# Minibinder design against UPF0102 protein F8390_04805

The starting design is a 72-residue minibinder with three helices, and it has no reliably predicted position on its target, the Corynebacterium UPF0102 protein F8390_04805. All structures and binding effects described here are computed, not measured.

Target sequence: MTRHQGDAGEAMAAEYLERQGYEIVQRNCVVQVEGFRAEIDIVARDPQAQQVVFVEVKFRATEADGAGVGAITPTKLRRMRRAAGVWLSLHRPAERCSPRVDVVDVGPWGIREHLKDVW

Starting design: MSEAEKLKEEYLELLEEELELVKDNEGFAKENKKSALEDLSEVSGDEEGLRELVNFMRGIIKAVKKKIAEEQ

Structure prediction before any mutation:
């Protein structure tokens, strides 16, 4: 996947989330502390659920088979959880809200799936 | 005390310090604590894993303290 395809997929995910009522806080957010660096594709707020949502955007041009593509691995989930923790510790949002991790699966024709609360 | 036990104790002390720095958001503090204890459980006494967790928590605390100082 090229940078342009990834940027387009992320933009589609952000537009989708806005249409669903989320507020986009940041895109392509790098969190870094000594000994840990990660990128968060989208940080959003879901004001109805009072949650900060950390979104992983996956772009898949084709589907090899419908059942065979792995979901987010336990290792990836741990990295996303740590990245969310770093973000929250540094941004310290004043509003009471809870964190959540989502995955948005984007194909060439639009959003294929929005997996909520995968963490 | 073994080195692993010393590292576990340091991690828990650092976790308490981090939670105090971010206490203004109680929901996040609660989830951070749960996640931090789960990470501790997953390393299961592995000394290298414990050093990585301690290092990670030191990094967070250093960065948060720097950001707070810049805000004042």
């Amino acid at each position: 996947m090229t940078r342009h395809q990834g940027d387009a997929g992320e933009a589609m995910a952000a537009e989708y989330l806005e249409r669903q009522g989320y507020e986009i806080v940041q895109r392509n957010c790098v969190v870094q502390v000594e000994g840990f660096r990660a990128e968060i594709d989208i940080v959003a707020r879901d004001p109805q659920a009072q949650q900060v949502v950390f979104v992983e955007v996956k772009f898949r041009a084709t589907e090899a088979d419908g059942a065979g593509v792995g979901a987010i691995t336990p290792t990836k989930l741990r990295r996303m959880r740590r990245a969310a923790g770093v973000w929250l510790s540094l941004h310290r949002p004043a509003e009471r809200c809870s964190p959540r991790v989502d995955v948005v699966d984007v194909g060439p024709w639009g959003i294929r799936e929005h997996l909520k609360d995968v963490w | 005390m073994s080195e692993a036990e010393k590292l576990k104790e340091e991690y828990l002390e650092l976790l308490e310090e981090e939670l105090e720095l971010v206490k203004d958001n109680e929901g996040f503090a609660k989830e951070n604590k749960k996640s931090a204890l789960e990470d501790l459980s997953e390393v299961s006494g592995d000394e290298e894993g414990l050093r990585e967790l301690v290092n990670f928590m030191r990094g967070i605390i250093k960065a948060v303290k720097k950001k707070i100082a810049e805000e004042q």

Each mutant is made from, and compared with, the best design so far, called the parent. Mutations are always in the binder.

Mutant 1. With N25Q/N32I, the binder is predicted to hold the target more firmly. It now takes a defined position, with Gln25, in a loop, hydrogen bonding to the backbone of target Pro93, and Ile32, in helix 2, grazing target Ser89. Neither mutation can be credited separately, and both are carried forward.

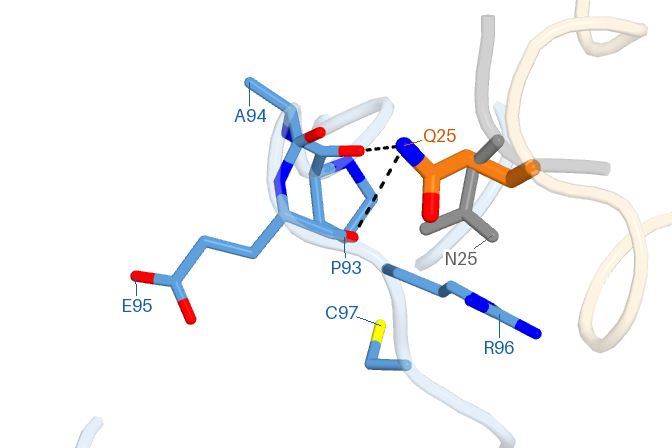
N25Q, with the old side chain in gray, the new one in orange and target residues Pro93 to Cys97 in blue. Throughout, dashed lines are the polar contacts of just the one model drawn; the discussion ignores those that don't recur across predictions.

Mutant 2. Taken as a pair, G27Q/K62H appears to disfavor binding in the model. In the parent, loop residue Gly27 brushes target Cys97, and Lys62 in helix 3 forms a salt bridge with target Glu34. The mutant can no longer be placed reliably. Losing either glycine's flexibility or lysine's charge could be responsible. The parent stays.

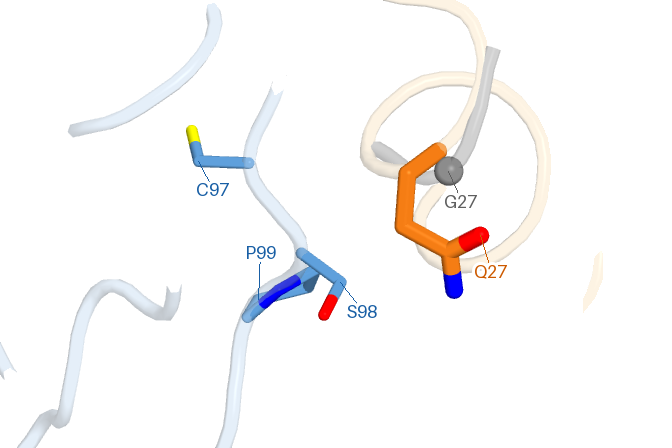
G27Q laid onto the parent's pose, beside target Cys97, Ser98 and Pro99.

Mutant 3. Taken alone, the F56E mutant is expected to bind more tightly than the parent. Phe56, in helix 3, lies against target Val33, Phe36, Arg82 and Val86, whereas Glu56 keeps only Phe36. Binder Ile32 settles onto target Gly85, and binder Glu42 loses its salt bridge to target Arg81. These contacts do not readily explain the gain, though a negative charge may suit the arginine-rich surface nearby. F56E is carried forward.

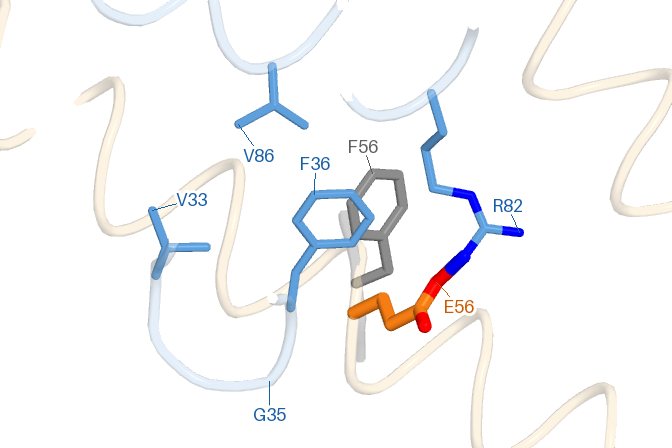
F56E with target Val33, Gly35, Phe36, Arg82 and Val86.

Mutant 4. After E56T, the modelled binder holds on more loosely than the parent. Thr56 still meets target Phe36, reaches Arg82 and hydrogen bonds to the Gly35 backbone. Binder Asp39 and Glu42 gain salt bridges to target Arg81, but binder Glu31 and Ile32 lose their packing against target Trp119 and Gly85, respectively. Those losses, or the missing charge, may outweigh the gains. Glu56 stays.

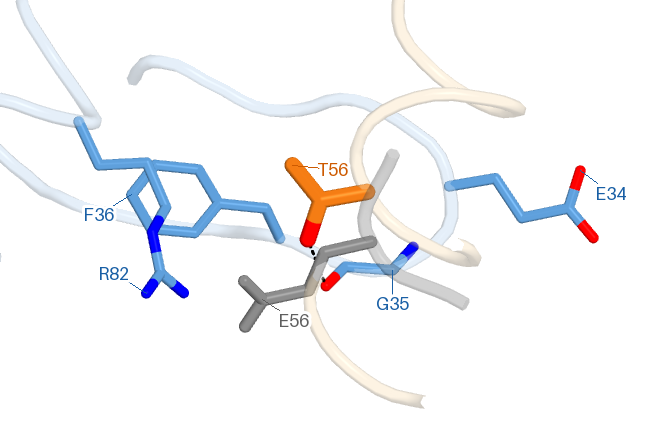
E56T with target Glu34, Gly35, Phe36 and Arg82.

Mutant 5. Against the target, V64L makes for a worse predicted binder. Either side chain rests on target Ser89 from helix 3. New polar contacts form elsewhere, but binder Val22, Glu42 and Ile68 lose their packing against target Ser89, Arg78 and Arg92, respectively. Leucine's extra bulk may disturb the surrounding fit, and Val64 is kept.

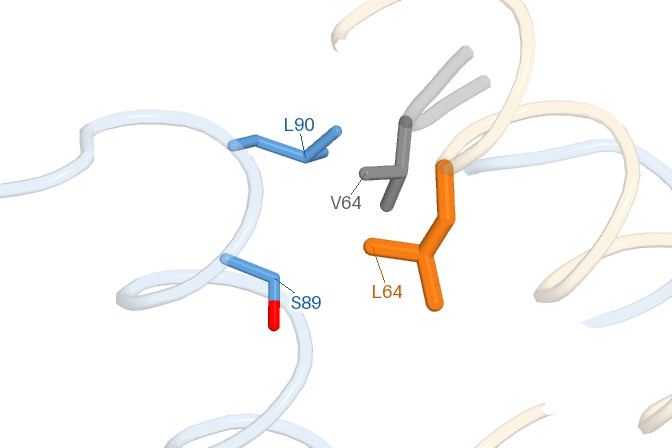
V64L with target Ser89 and Leu90.

Mutant 6. With A63G, the binder is computed to hold the target less firmly. Ala63, in helix 3, sits against target Val33, while glycine only skims Val33 and Leu90. Binder Glu42 also stops packing against target Arg78. Removing the methyl group probably costs both hydrophobic contact and helix stability. The parent is unchanged.

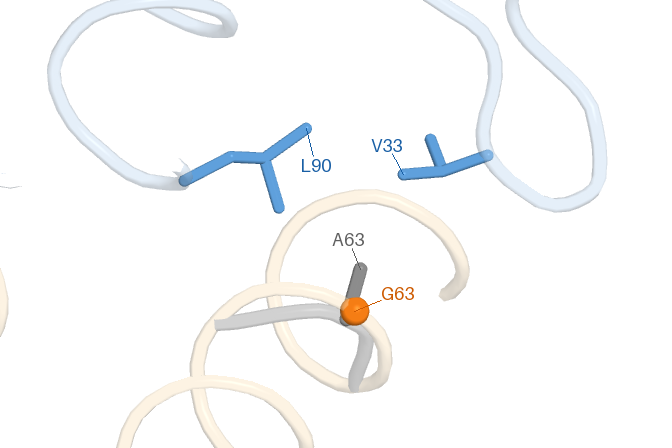
A63G with target Val33 and Leu90.

Mutant 7. Taken on its own, D39E appears to favor binding strongly in the prediction. Asp39, in helix 2, hardly reaches target Arg78 and Arg82. Glu39 lies against both and forms salt bridges with Arg78 and Arg79. Binder Ser35 also gains contact with target Arg81 and Arg82, as binder Glu56 does with target Gly35. The charge is the same, so the benefit likely comes from the extra methylene carrying the carboxylate out to the arginines. This mutant becomes the parent.

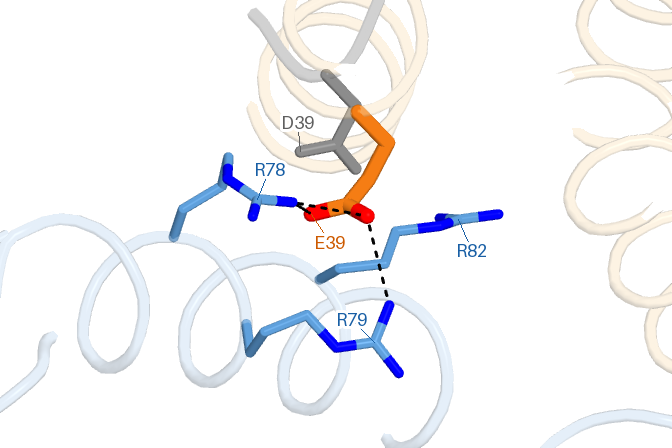
D39E with target Arg78, Arg79 and Arg82.

Mutant 8. The E31Q mutant may well bind about as tightly as the parent, by computation. Gln31, in helix 2, preserves glutamate's packing against target Pro99 and Trp119 but drops the hydrogen bond to Trp119. That bond and the charge may be dispensable, or a new salt bridge from binder Asp24 to target Arg92 may compensate. Glu31 is retained.

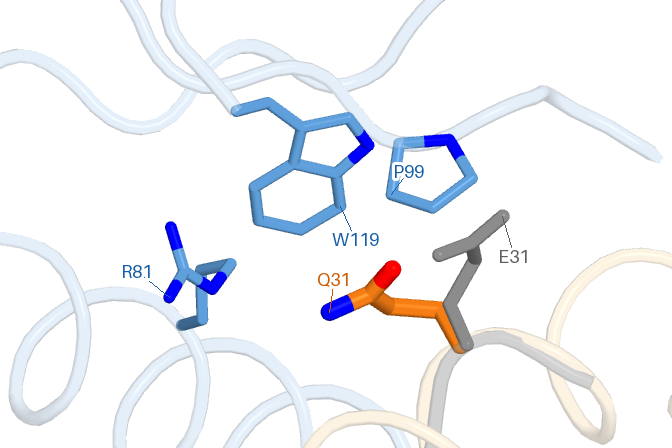
E31Q with target Arg81, Pro99 and Trp119.

Mutant 9. After V22M, the binder is predicted to hold on far more loosely than the parent. Met22, in helix 1, meets target Ser89 as valine does. However, the backbone hydrogen bond from binder Leu21 to target Arg92 disappears, and binder Ser35 and Glu56 lose their packing against target Arg82 and Gly35, respectively. The longer side chain may keep the binder from seating closely. Val22 stays.

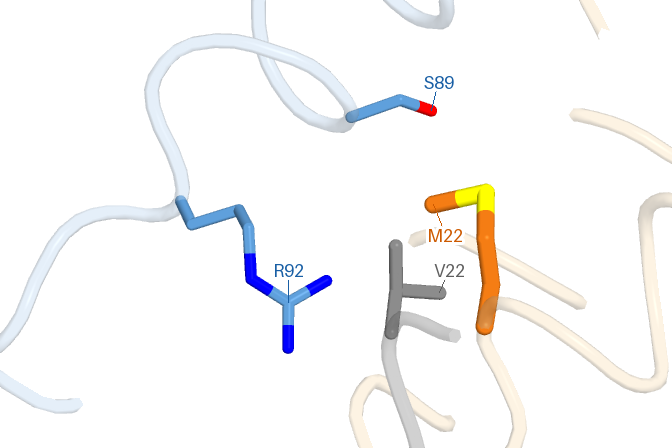
V22M with target Ser89 and Arg92.

Mutant 10. G27V makes for a worse binder in the model. Gly27 lightly touches target Cys97, Ser98 and Pro99, whereas valine makes fuller contact with Ser98. The contacts leave the result unexplained, but the binder's loop may need a backbone shape that branched valine resists. The mutation is dropped.

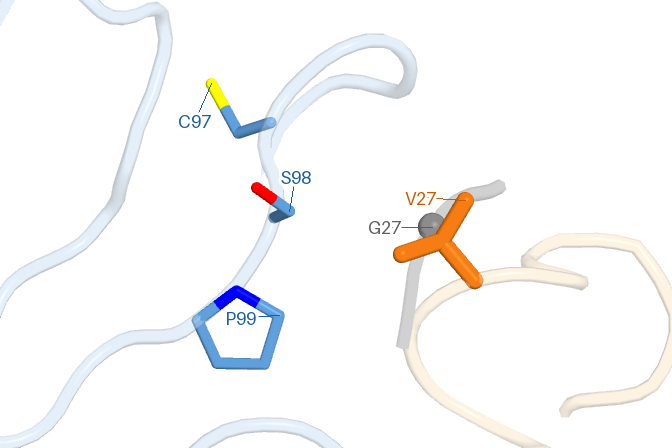
G27V with target Cys97, Ser98 and Pro99.

Mutant 11. With F28E/V64I, the binder is expected to grip the target less firmly. Loop residue Phe28 lies on target Leu88 and Pro93. Glu28 keeps Leu88 but trades Pro93 for Cys97, hydrogen bonding to its backbone. Ile64 still meets target Ser89, while binder Glu71 no longer packs against target Arg92. A carboxylate may be a poor substitute for a ring on this nonpolar patch, though the larger Ile64 could also contribute. Neither is kept.

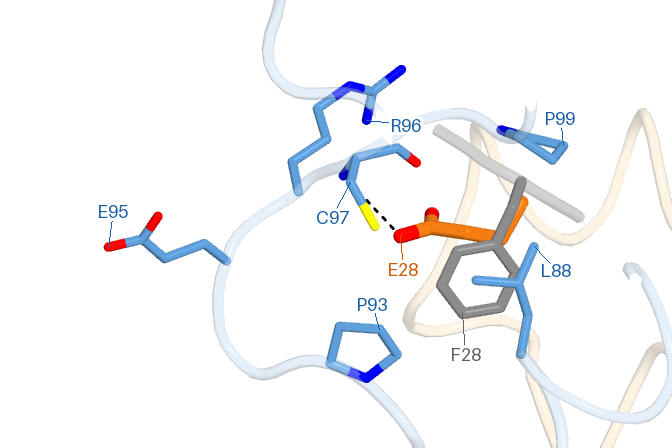
F28E with target residues including Leu88, Pro93 and Cys97.

Mutant 12. Taken together, V22M/S35D appears to disfavor modelled binding. Ser35, in helix 2, rests against target Arg81 and Arg82, whereas Asp35 contacts Arg78 and forms a salt bridge with Arg81. Met22 only grazes target Ser89. The binder shifts, bringing its Phe28 onto target Arg81, Ala84 and Gly85 and breaking hydrogen bonds to target Ser89 and Arg92. Since V22M alone is predicted to be very costly, Asp35 need not be at fault. The parent stays.

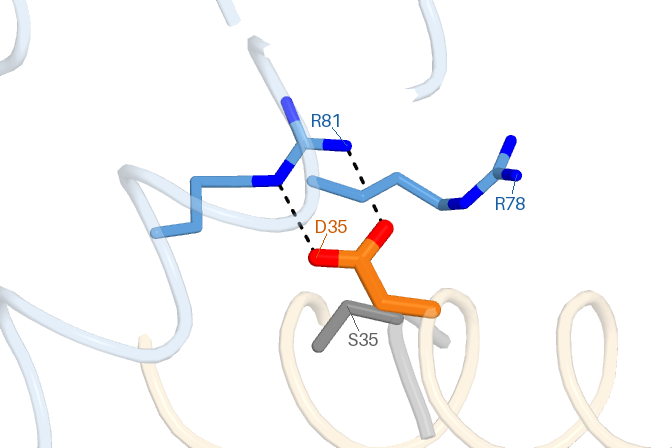
S35D with target Arg78 and Arg81, the parent laid onto the mutant's pose.

Mutant 13. The E18Q/F28L mutant is predicted to bind less tightly than the parent. Glu18, in helix 1, forms a salt bridge with target Arg82 and a hydrogen bond to Ser89, but Gln18 merely brushes Ser89. Leu28 keeps target Leu88 and loses Pro93, and binder Leu21 and Gln25 lose their interactions with target Arg92. Either the lost charge or the smaller hydrophobic surface could matter. Both mutations are dropped.

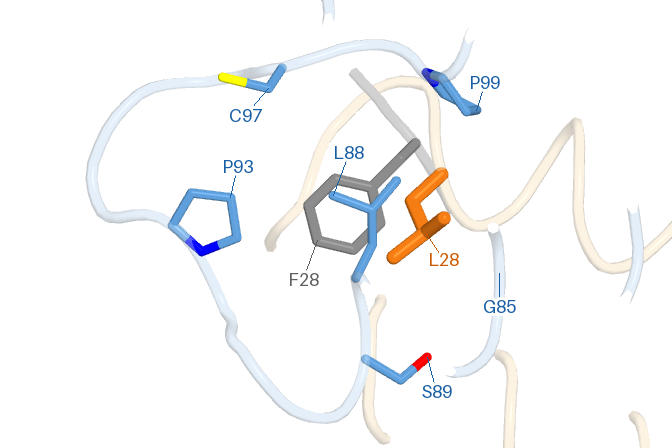
F28L with target residues including Gly85, Leu88 and Pro93.

Mutant 14. After E38K, the binder's computed hold is far looser than the parent's. Glu38, in helix 2, lies along target Arg78 and forms a salt bridge with Arg81, while Lys38 finds no lasting partner. The binder shifts and, despite new salt bridges elsewhere, its Glu18 loses target Arg82 and Ser89. Repulsion between lysine and the arginines is the likely cause. Glu38 stays.

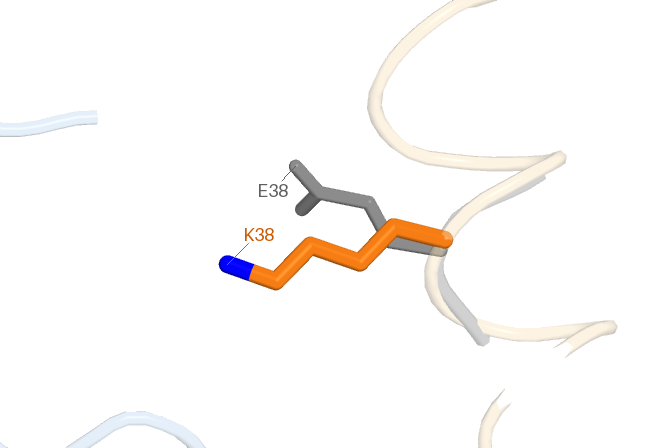
E38K, the parent laid onto the mutant's pose, with no target residue near enough to draw.

Mutant 15. Against the target, A36S makes for a far worse predicted binder. Ala36, in helix 2, scarcely touches target Arg82, whereas Ser36 hydrogen bonds to it. Binder Glu39 gains a salt bridge to that arginine but stops packing against target Arg78, and binder Ser35 loses its packing against target Arg82. The hydroxyl may draw Arg82 out of a more favorable arrangement, and serine also supports helices less well than alanine. Ala36 is kept.

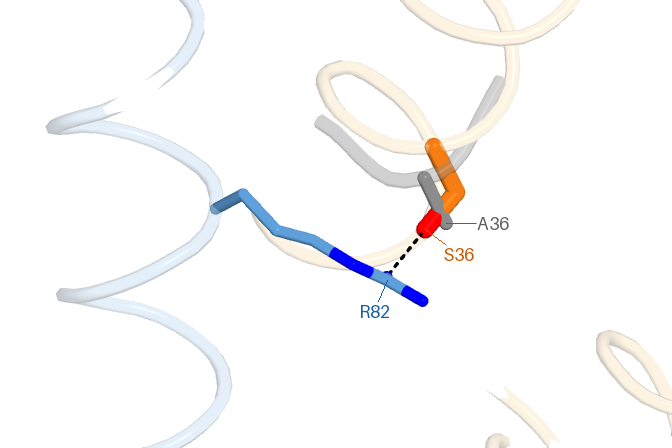
A36S with target Arg82.

Mutant 16. With A63V, the binder is expected to hold the target far less firmly. Ala63 fits against target Val33, but the valine mutant has no dependable placement, so its contacts cannot be read. As glycine also fares worse here, the site seems to suit a small side chain that favors a helix. The parent stays.

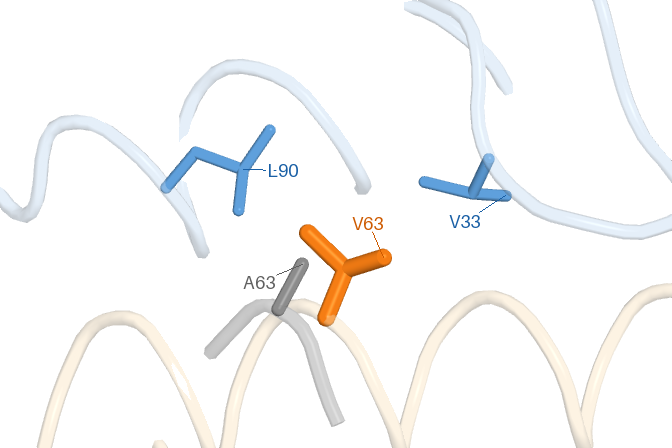
A63V with target Val33 and Leu90.

Mutant 17. Taken as a pair, E31A/E38L appears to disfavor binding strongly in the model. Ala31 keeps target Pro99 but loses Trp119. Leu38 touches target Arg81 without glutamate's salt bridge and gives up Arg78. Binder Ser35 and Ile60 also lose their packing against target Arg82 and Phe36, respectively. Shorter reach at 31 and lost charge at 38 may both contribute, and neither mutation is kept.

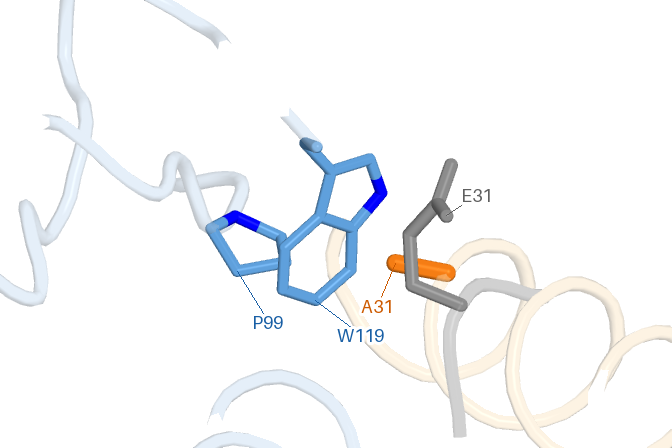
E31A with target Pro99 and Trp119.

The best design overall is mutant 7, which carries N25Q/N32I/D39E/F56E. It is predicted to bind far better than the starting design, with a confidently modelled interface.

Final design: MSEAEKLKEEYLELLEEELELVKDQEGFAKEIKKSALEELSEVSGDEEGLRELVNEMRGIIKAVKKKIAEEQ

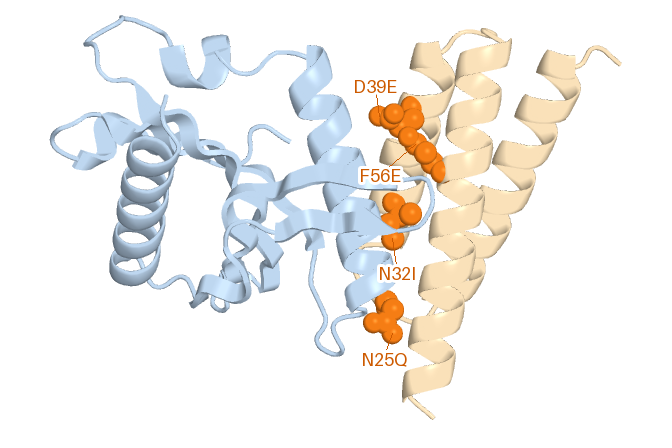
The final complex, with the target in pale blue, the binder in pale orange and the side chains that differ from the start as orange spheres.

The predictions favor a binder that meets the target's helical run of Arg78, Arg79, Arg81 and Arg82 with long acidic side chains. Binder Glu18, Glu38, Glu39 and Glu42 supply the salt bridges, and reach appears especially important at 39. Glutamate is also preferred to phenylalanine or threonine at 56. In the target's loops, Glu34 pairs with binder Lys62 and Arg92 with binder Glu71.

Around these charges, the favored design packs closely, with binder Phe28 on target Leu88 and Pro93, binder Ile32 on target Gly85, and binder Ile60 on target Phe36 and Val86. Binder position 31 accepts glutamate or glutamine against target Pro99 and Trp119. The predictions also favor keeping the binder's small residues: glycine at 27, alanine at 36 and 63, and valine at 22 and 64. They argue against a positive charge at 38, added bulk facing target Ser89, and new hydrogen bonds that come at the expense of neighboring packing.